Reading an antibody interface on a MerR-type helix-turn-helix domain

The surface covered by this antibody was a patch of helices and connecting loops, rich in arginine and lysine, with a hydrophobic stretch alongside. It belonged to an HTH merR-type domain-containing protein from Candidatus Levybacteria. Structures and outcomes alike were computed rather than measured, so every verdict on binding is a prediction.

Target sequence: MAIQNISLNDLPDLLTVREVAQILRVSPLTIKRWGKRGKLPAIRINSRGDRRYKKEAVLWLLGIQSKEV

Starting antibody Fv: VH: EVQLVQSGAEVKKPGESLKISCQAFGYTFTSYQMEWIRQMPGQGLEWIGLITPGIDHANYNENFKGQATLSADKSSSTAYLQWSSLKASDTAMYFCARGISPLSDESGLAYWGQGTMVTVSS VL: DVVMTQTPLSLPVTPGEPASISCTSGQSLVFLNGNNYLHWYLQKPGQSPKLLIYKASNRASGVPDRFSGSGSGTDFTLKISRVEAEDVGVYFCSQSLETPTTFGQGTKLEIK

The predicted pose of the binder on its target:
Amino acid sequence: MAIQNISLNDLPDLLTVREVAQILRVSPLTIKRWGKRGKLPAIRINSRGDRRYKKEAVLWLLGIQSKEV
Amino acid sequence: EVQLVQSGAEVKKPGESLKISCQAFGYTFTSYQMEWIRQMPGQGLEWIGLITPGIDHANYNENFKGQATLSADKSSSTAYLQWSSLKASDTAMYFCARGISPLSDESGLAYWGQGTMVTVSS
Amino acid sequence: DVVMTQTPLSLPVTPGEPASISCTSGQSLVFLNGNNYLHWYLQKPGQSPKLLIYKASNRASGVPDRFSGSGSGTDFTLKISRVEAEDVGVYFCSQSLETPTTFGQGTKLEIK
């Protein structure tokens, strides 16, 4: 699924770091920091620290980015 | 104009709970993070945590997890700080604050509530 | 927690003279985007803190140009080119790079 130029409603409910990086156009390190600062909360899915991100939070950040013109 | 209006001063006994409010005016409440900071008498500033109302998520200073609870009511544009089982050492001025930018860490905290003095004495 | 250390803690100044406050962090405050997540506040007696400088060197709206910030990494300086009576209060530096946000212990600027 190509994320660029598609309906945001087609996104899965939980996204990987890689998917979020493509949508928000930021590095994975930035995504990790944003999780710690409450901008993009991470959901840990195992003891190894693998993470997922809620579509709701990604969409919220996209809305904020569009206001930062 | 952006304005943060906090609830009034409170006098509490040790073991009681606290709930203070911060009502936001002049901006879209769900587009900005809001931070909570306290200042003990004659001392420096201590970060309690932040709330991101747009996604209903709170982050805490680890020292206050289990004691502090941050929440927001989007319909009234009001953030709340709750504190369970107050101690005398929790006596402080409590502030809510918002950054210039929607993401509060990117710009410093430009807008502050007037503060809520909480006195905890036995 | 990132420790923020200010010097001096007390700063008596004659009006019209320059003033300088140092802030040192226990770790670098520069992130991958090149920004220093270091901010300066002034708290006048009985008031809430007021933002002066954000991200090391950017003046907040309404802050006079006699205030300037500089530095990068771990060492930061707030300068007031000519102190005025209205500048009296406690100055705090703060870092927002790491959680928890932390503050310096404050520098009390007084007119002598």

Antibody residues are marked VH or VL and numbered sequentially along each chain, not by an antibody scheme. In the starting model, VL and the third VH loop met target L29, R33 and R37, while the VH loops also covered target P41, W60 and I64. A script chose the swaps, and each step was compared with the running best, initially the starting design.

1. The swap VH S31T added a methyl group to a serine that hydrogen-bonded to target K67. The predicted effect was neutral, and the starting design stayed the running best. The threonine only grazed target W60, I64 and K67, which suggested that the lost hydrogen bond had been worth little.

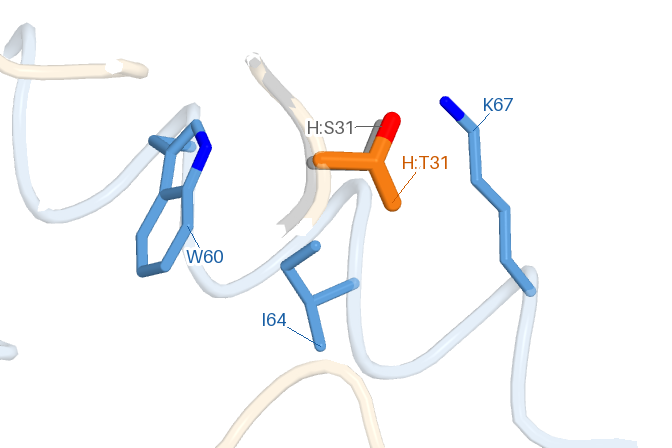
VH S31T near target W60, I64 and K67, with the old side chain gray, the new one orange and target residues blue. In every panel, a dashed line is a polar contact in that particular model; a bond that most other predictions lack is treated as absent in the text.

2. This step combined VH T52H, VL L32A and VL Y37L. The threonine had hydrogen-bonded to the target G38 backbone and rested on W60, while the leucine and tyrosine lay against target L29 and R33, respectively. The combination was predicted to be strongly deleterious and was dropped. No reliable pose emerged. Crowding from histidine and lost packing from the smaller VL side chains were both plausible causes.

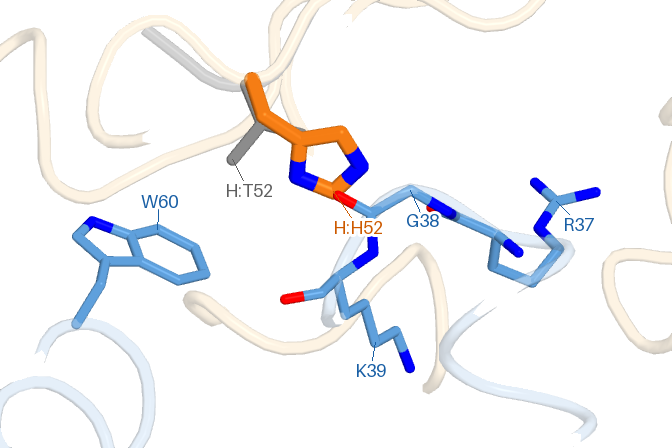
VH T52H, overlaid on the earlier pose, with target R37, G38, K39 and W60.

3. VH G99R lengthened a residue with no steady target contact, and VL L32F enlarged the one touching target L29. The predicted effect was strongly negative, so the pair was set aside. The model gave no dependable placement of the antibody, leaving no contacts to explain the result or divide the blame.

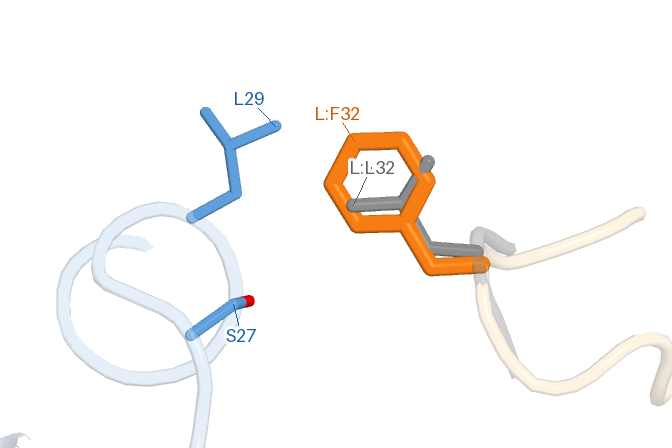
VL L32F, overlaid on the earlier pose, with target S27 and L29.

4. VH T28F, G54F and I55G came together. VH T28 had brushed target K67 and VH G54 had brushed target E56 and W60, whereas VH I55 sat against target P41, E56, A57 and W60. These swaps were predicted to be very harmful and were not kept. The pose was uncertain. Removing isoleucine may have emptied a hydrophobic contact, though either new ring could also have interfered.

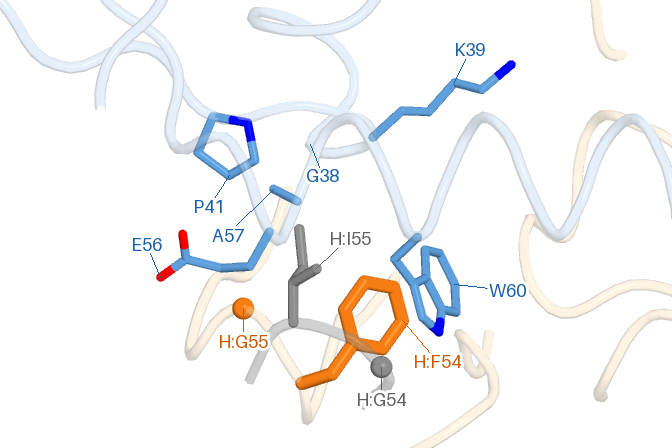
VH I55G and G54F with target P41, E56, A57 and W60.

5. VH S31T and VL L32F were paired, replacing the residues that met target K67 and L29, respectively. The predicted effect was positive, and this became the running best. VH T31 packed against target I64 and VL F32 against target L29. Nearby, VL F31 also reached target L29, and VL E98 traded a backbone hydrogen bond to target R37 for a salt bridge with K36. Since VH S31T alone had been neutral, the broader nonpolar face of phenylalanine probably mattered, perhaps in concert with the threonine.

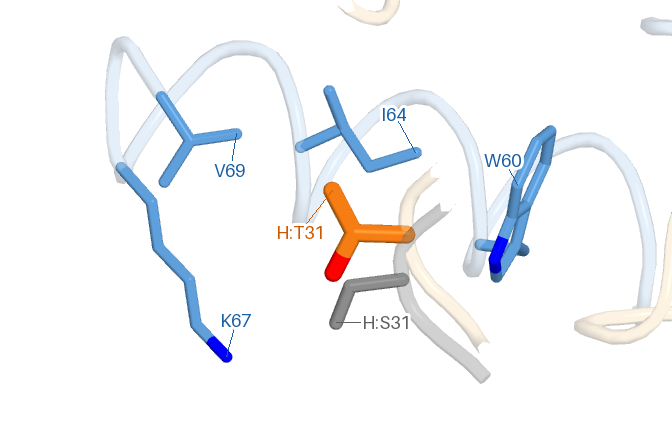
VH S31T with target W60, I64, K67 and V69.

6. VL F31G removed a ring that lay across target L29, T30 and R33. It was predicted to be harmful, and the running best stood. Glycine made no steady contact, and the salt bridge from VL E98 to target K36 disappeared. Nothing in this setting seemed to make up for the missing ring.

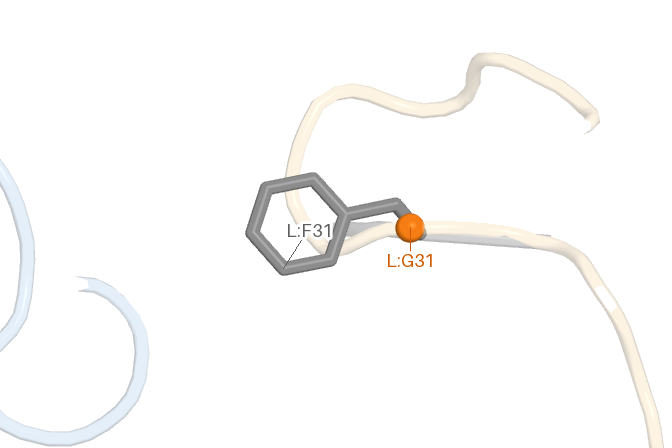
VL F31G, with the old binder overlaid on the new pose and no target residue close enough to draw.

7. VH T31G removed the side chain touching target I64, and VH I55L reshaped the one on target P41, A57 and W60. The pair had a strongly negative predicted effect and was discarded. Glycine only skimmed the surface, and leucine left target P41 for E56. Target R37 gained a salt bridge with VH D105 but lost its contacts with VH Q33, E35 and L50. Either swap may have shifted the antibody and so unsettled that arginine.

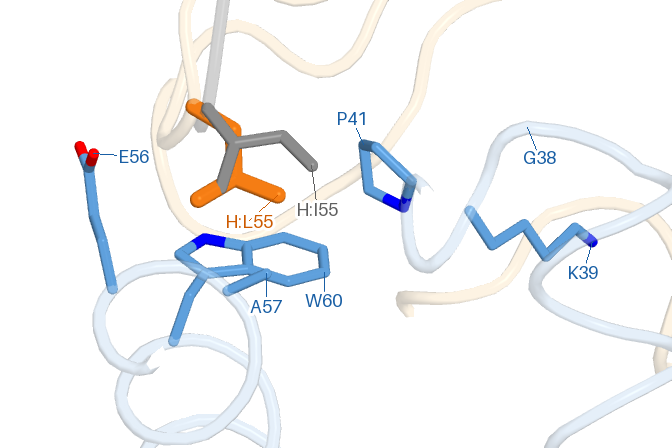
VH I55L with target P41, E56, A57 and W60.

8. VH T52D, VH I55K and VL Y37Q altered residues touching target G38 and W60, the patch around target P41, and target R33, respectively. The trio was predicted to be highly deleterious and went no further. No trustworthy pose was found. Charged groups are costly to bury, so placing them by target W60 may have hurt, but no swap was isolated.

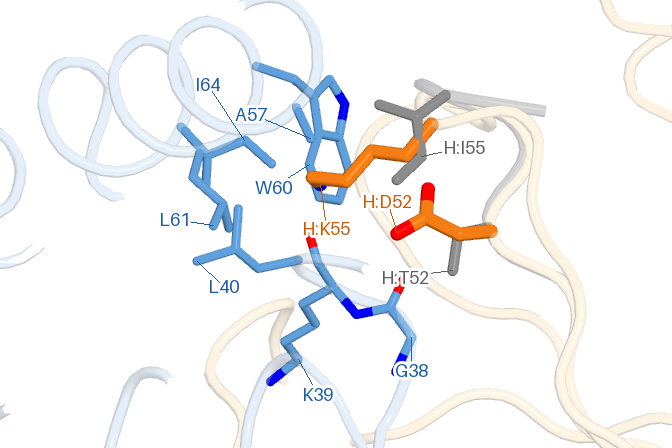
VH I55K and T52D, overlaid on the earlier pose, with target G38, K39, A57 and W60.

9. VL L97F changed a residue whose backbone hydrogen-bonded to target R33. The predicted effect was sharply negative, and leucine was retained. Phenylalanine made only glancing contact with target R33 and R37. VH Q33 and T52 also lost their hydrogen bonds to the backbone of target R37 and G38, suggesting that the bulky ring disturbed the fit well beyond its own loop.

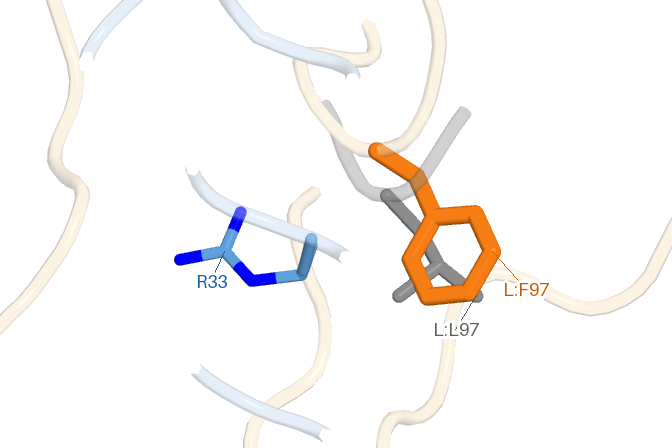
VL L97F beside target R33.

10. VL Y37F took the hydroxyl off a ring lying against target R33. This was predicted to be beneficial and gave a new running best. The ring stayed on the arginine, while VL F31 drew away from target L29 and T30. The contacts did not explain the gain, though the hydroxyl may have been costly to bury.

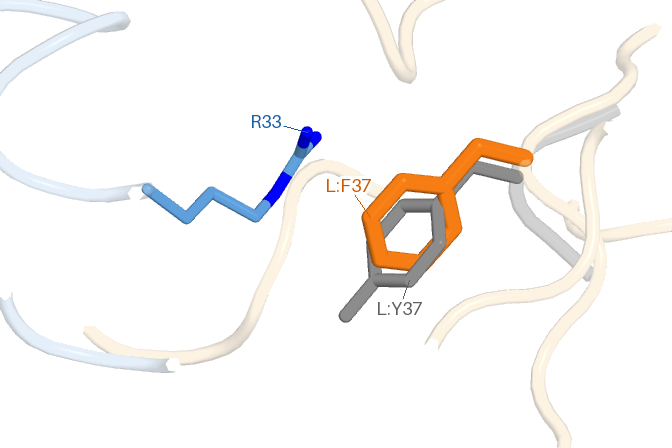
VL Y37F beside target R33.

11. VH G99R was tried by itself, again replacing a glycine without steady target contact. It was predicted to be very harmful and was not adopted. The arginine found no target partner, VL T101 lost its hydrogen bond to target R37, and VL F32 left target S27. A large, unbalanced positive group may have disrupted the site holding target R37.

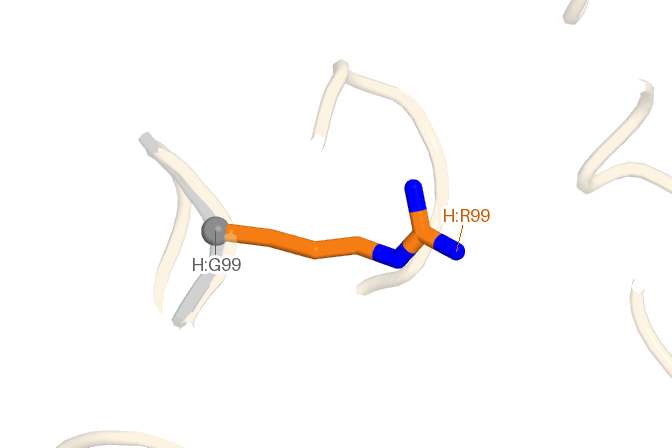
VH G99R, with the old binder overlaid on the new pose and no target residue close enough to draw.

12. VH G99R was joined by VL F31G and VL T101D. The VH glycine had no steady contact, the phenylalanine touched target R33, and the threonine hydrogen-bonded to target R37. Together their predicted effect was positive, making this the running best. VL D101 formed a salt bridge with target R37, which now had the like charge of VH R99 close by. VL G31 made no steady contact, but neighboring VL F32 spread onto target T30. The aspartate plausibly balanced the crowded positive charges, although it was never tested alone. Swaps that had been harmful separately could evidently belong to a helpful combination.

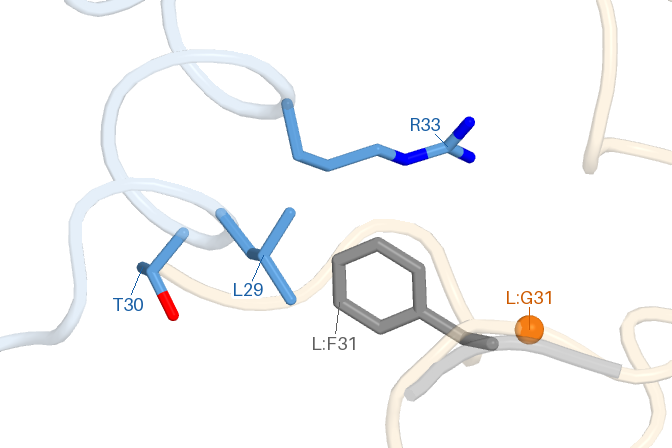
VL F31G with target L29, T30 and R33.

13. Next came VH L103Y, VL F32L and VL S96D. VH L103 had packed against target W34, I64 and Q65, with a backbone hydrogen bond to W34. VL F32 covered target L29, T30 and R33, and the VL S96 backbone bonded to that same arginine. The set was predicted to be deleterious and was left behind. Tyrosine added contacts with target K39 and E68 but lost the hydrogen bond to W34. VL D96 kept its backbone bond, while VL L32 no longer reached target R33. The smaller leucine may have contributed, in keeping with step 5.

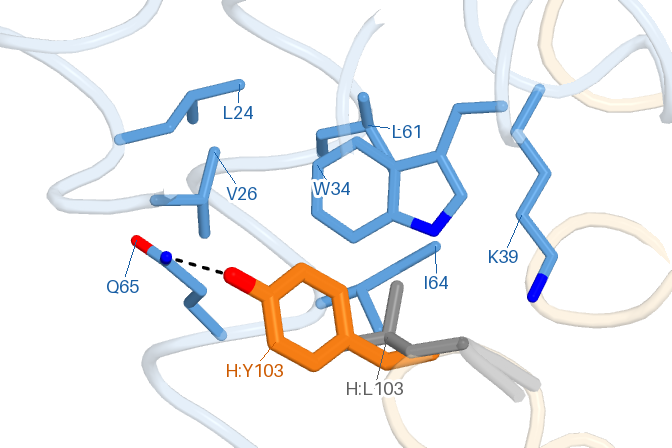
VH L103Y with target W34, K39, I64 and Q65.

14. VH T52A removed the hydroxyl of the residue at target G38 and W60, and VL D101N neutralized the partner of target R37. A strongly negative effect was predicted, so the running best held. The antibody could not be placed with confidence. Losing either the hydrogen bond or the balancing charge could have been responsible.

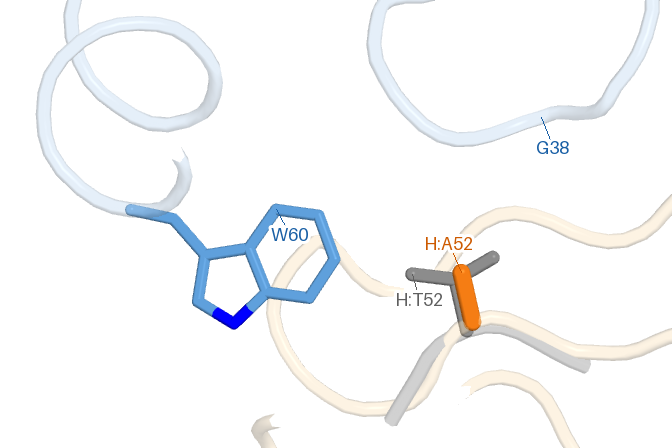
VH T52A, overlaid on the earlier pose, with target G38 and W60.

15. VH S104L changed a residue with no steady contact, and VL F32Y added a hydroxyl to the ring on target L29, T30 and R33. The pair was predicted to be harmless, but with no gain it was not carried forward. Tyrosine kept the same partners and leucine just brushed target K39, suggesting that either aromatic ring could serve at VL 32.

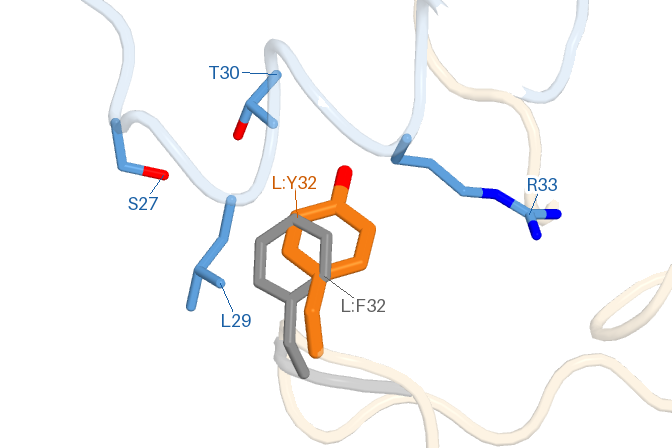
VL F32Y with target S27, L29, T30 and R33.

The best design overall came from step 12. It carried VH S31T and G99R with VL F31G, L32F, Y37F and T101D, had a confidently modeled interface, and was predicted to bind far better than the start.

Final antibody Fv: VH: EVQLVQSGAEVKKPGESLKISCQAFGYTFTTYQMEWIRQMPGQGLEWIGLITPGIDHANYNENFKGQATLSADKSSSTAYLQWSSLKASDTAMYFCARRISPLSDESGLAYWGQGTMVTVSS VL: DVVMTQTPLSLPVTPGEPASISCTSGQSLVGFNGNNFLHWYLQKPGQSPKLLIYKASNRASGVPDRFSGSGSGTDFTLKISRVEAEDVGVYFCSQSLETPDTFGQGTKLEIK

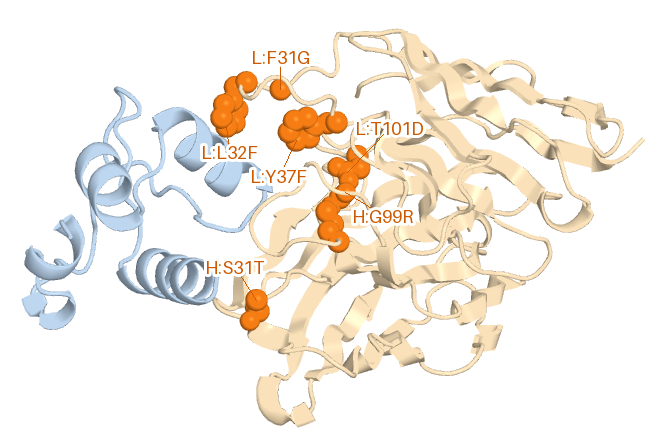
The final complex, with the target pale blue, the antibody pale orange and side chains that differ from the start as orange spheres.

For this target, the predictions favored a binder that held both of its central arginines. Target R37 was met by acidic side chains at VH 35 and VL 101. Target R33 was met by an acid at VH 105, by the backbone of VL 96 and 97, and by a ring at VL 37, preferably phenylalanine. An aromatic side chain at VL 32 suited target L29 and T30. Around target P41, W60 and I64, the favored design kept threonine at VH 31, isoleucine at VH 55 and leucine at VH 103, with VH T52 hydrogen-bonding to the target G38 backbone, although most of the evidence here came from combined swaps.

The predictions argued against phenylalanine at VL 97, against combinations that replaced VH T52 or I55, and against arginine at VH 99 without an acid at VL 101. Removing the VL F31 ring was favored only together with that arginine and acid.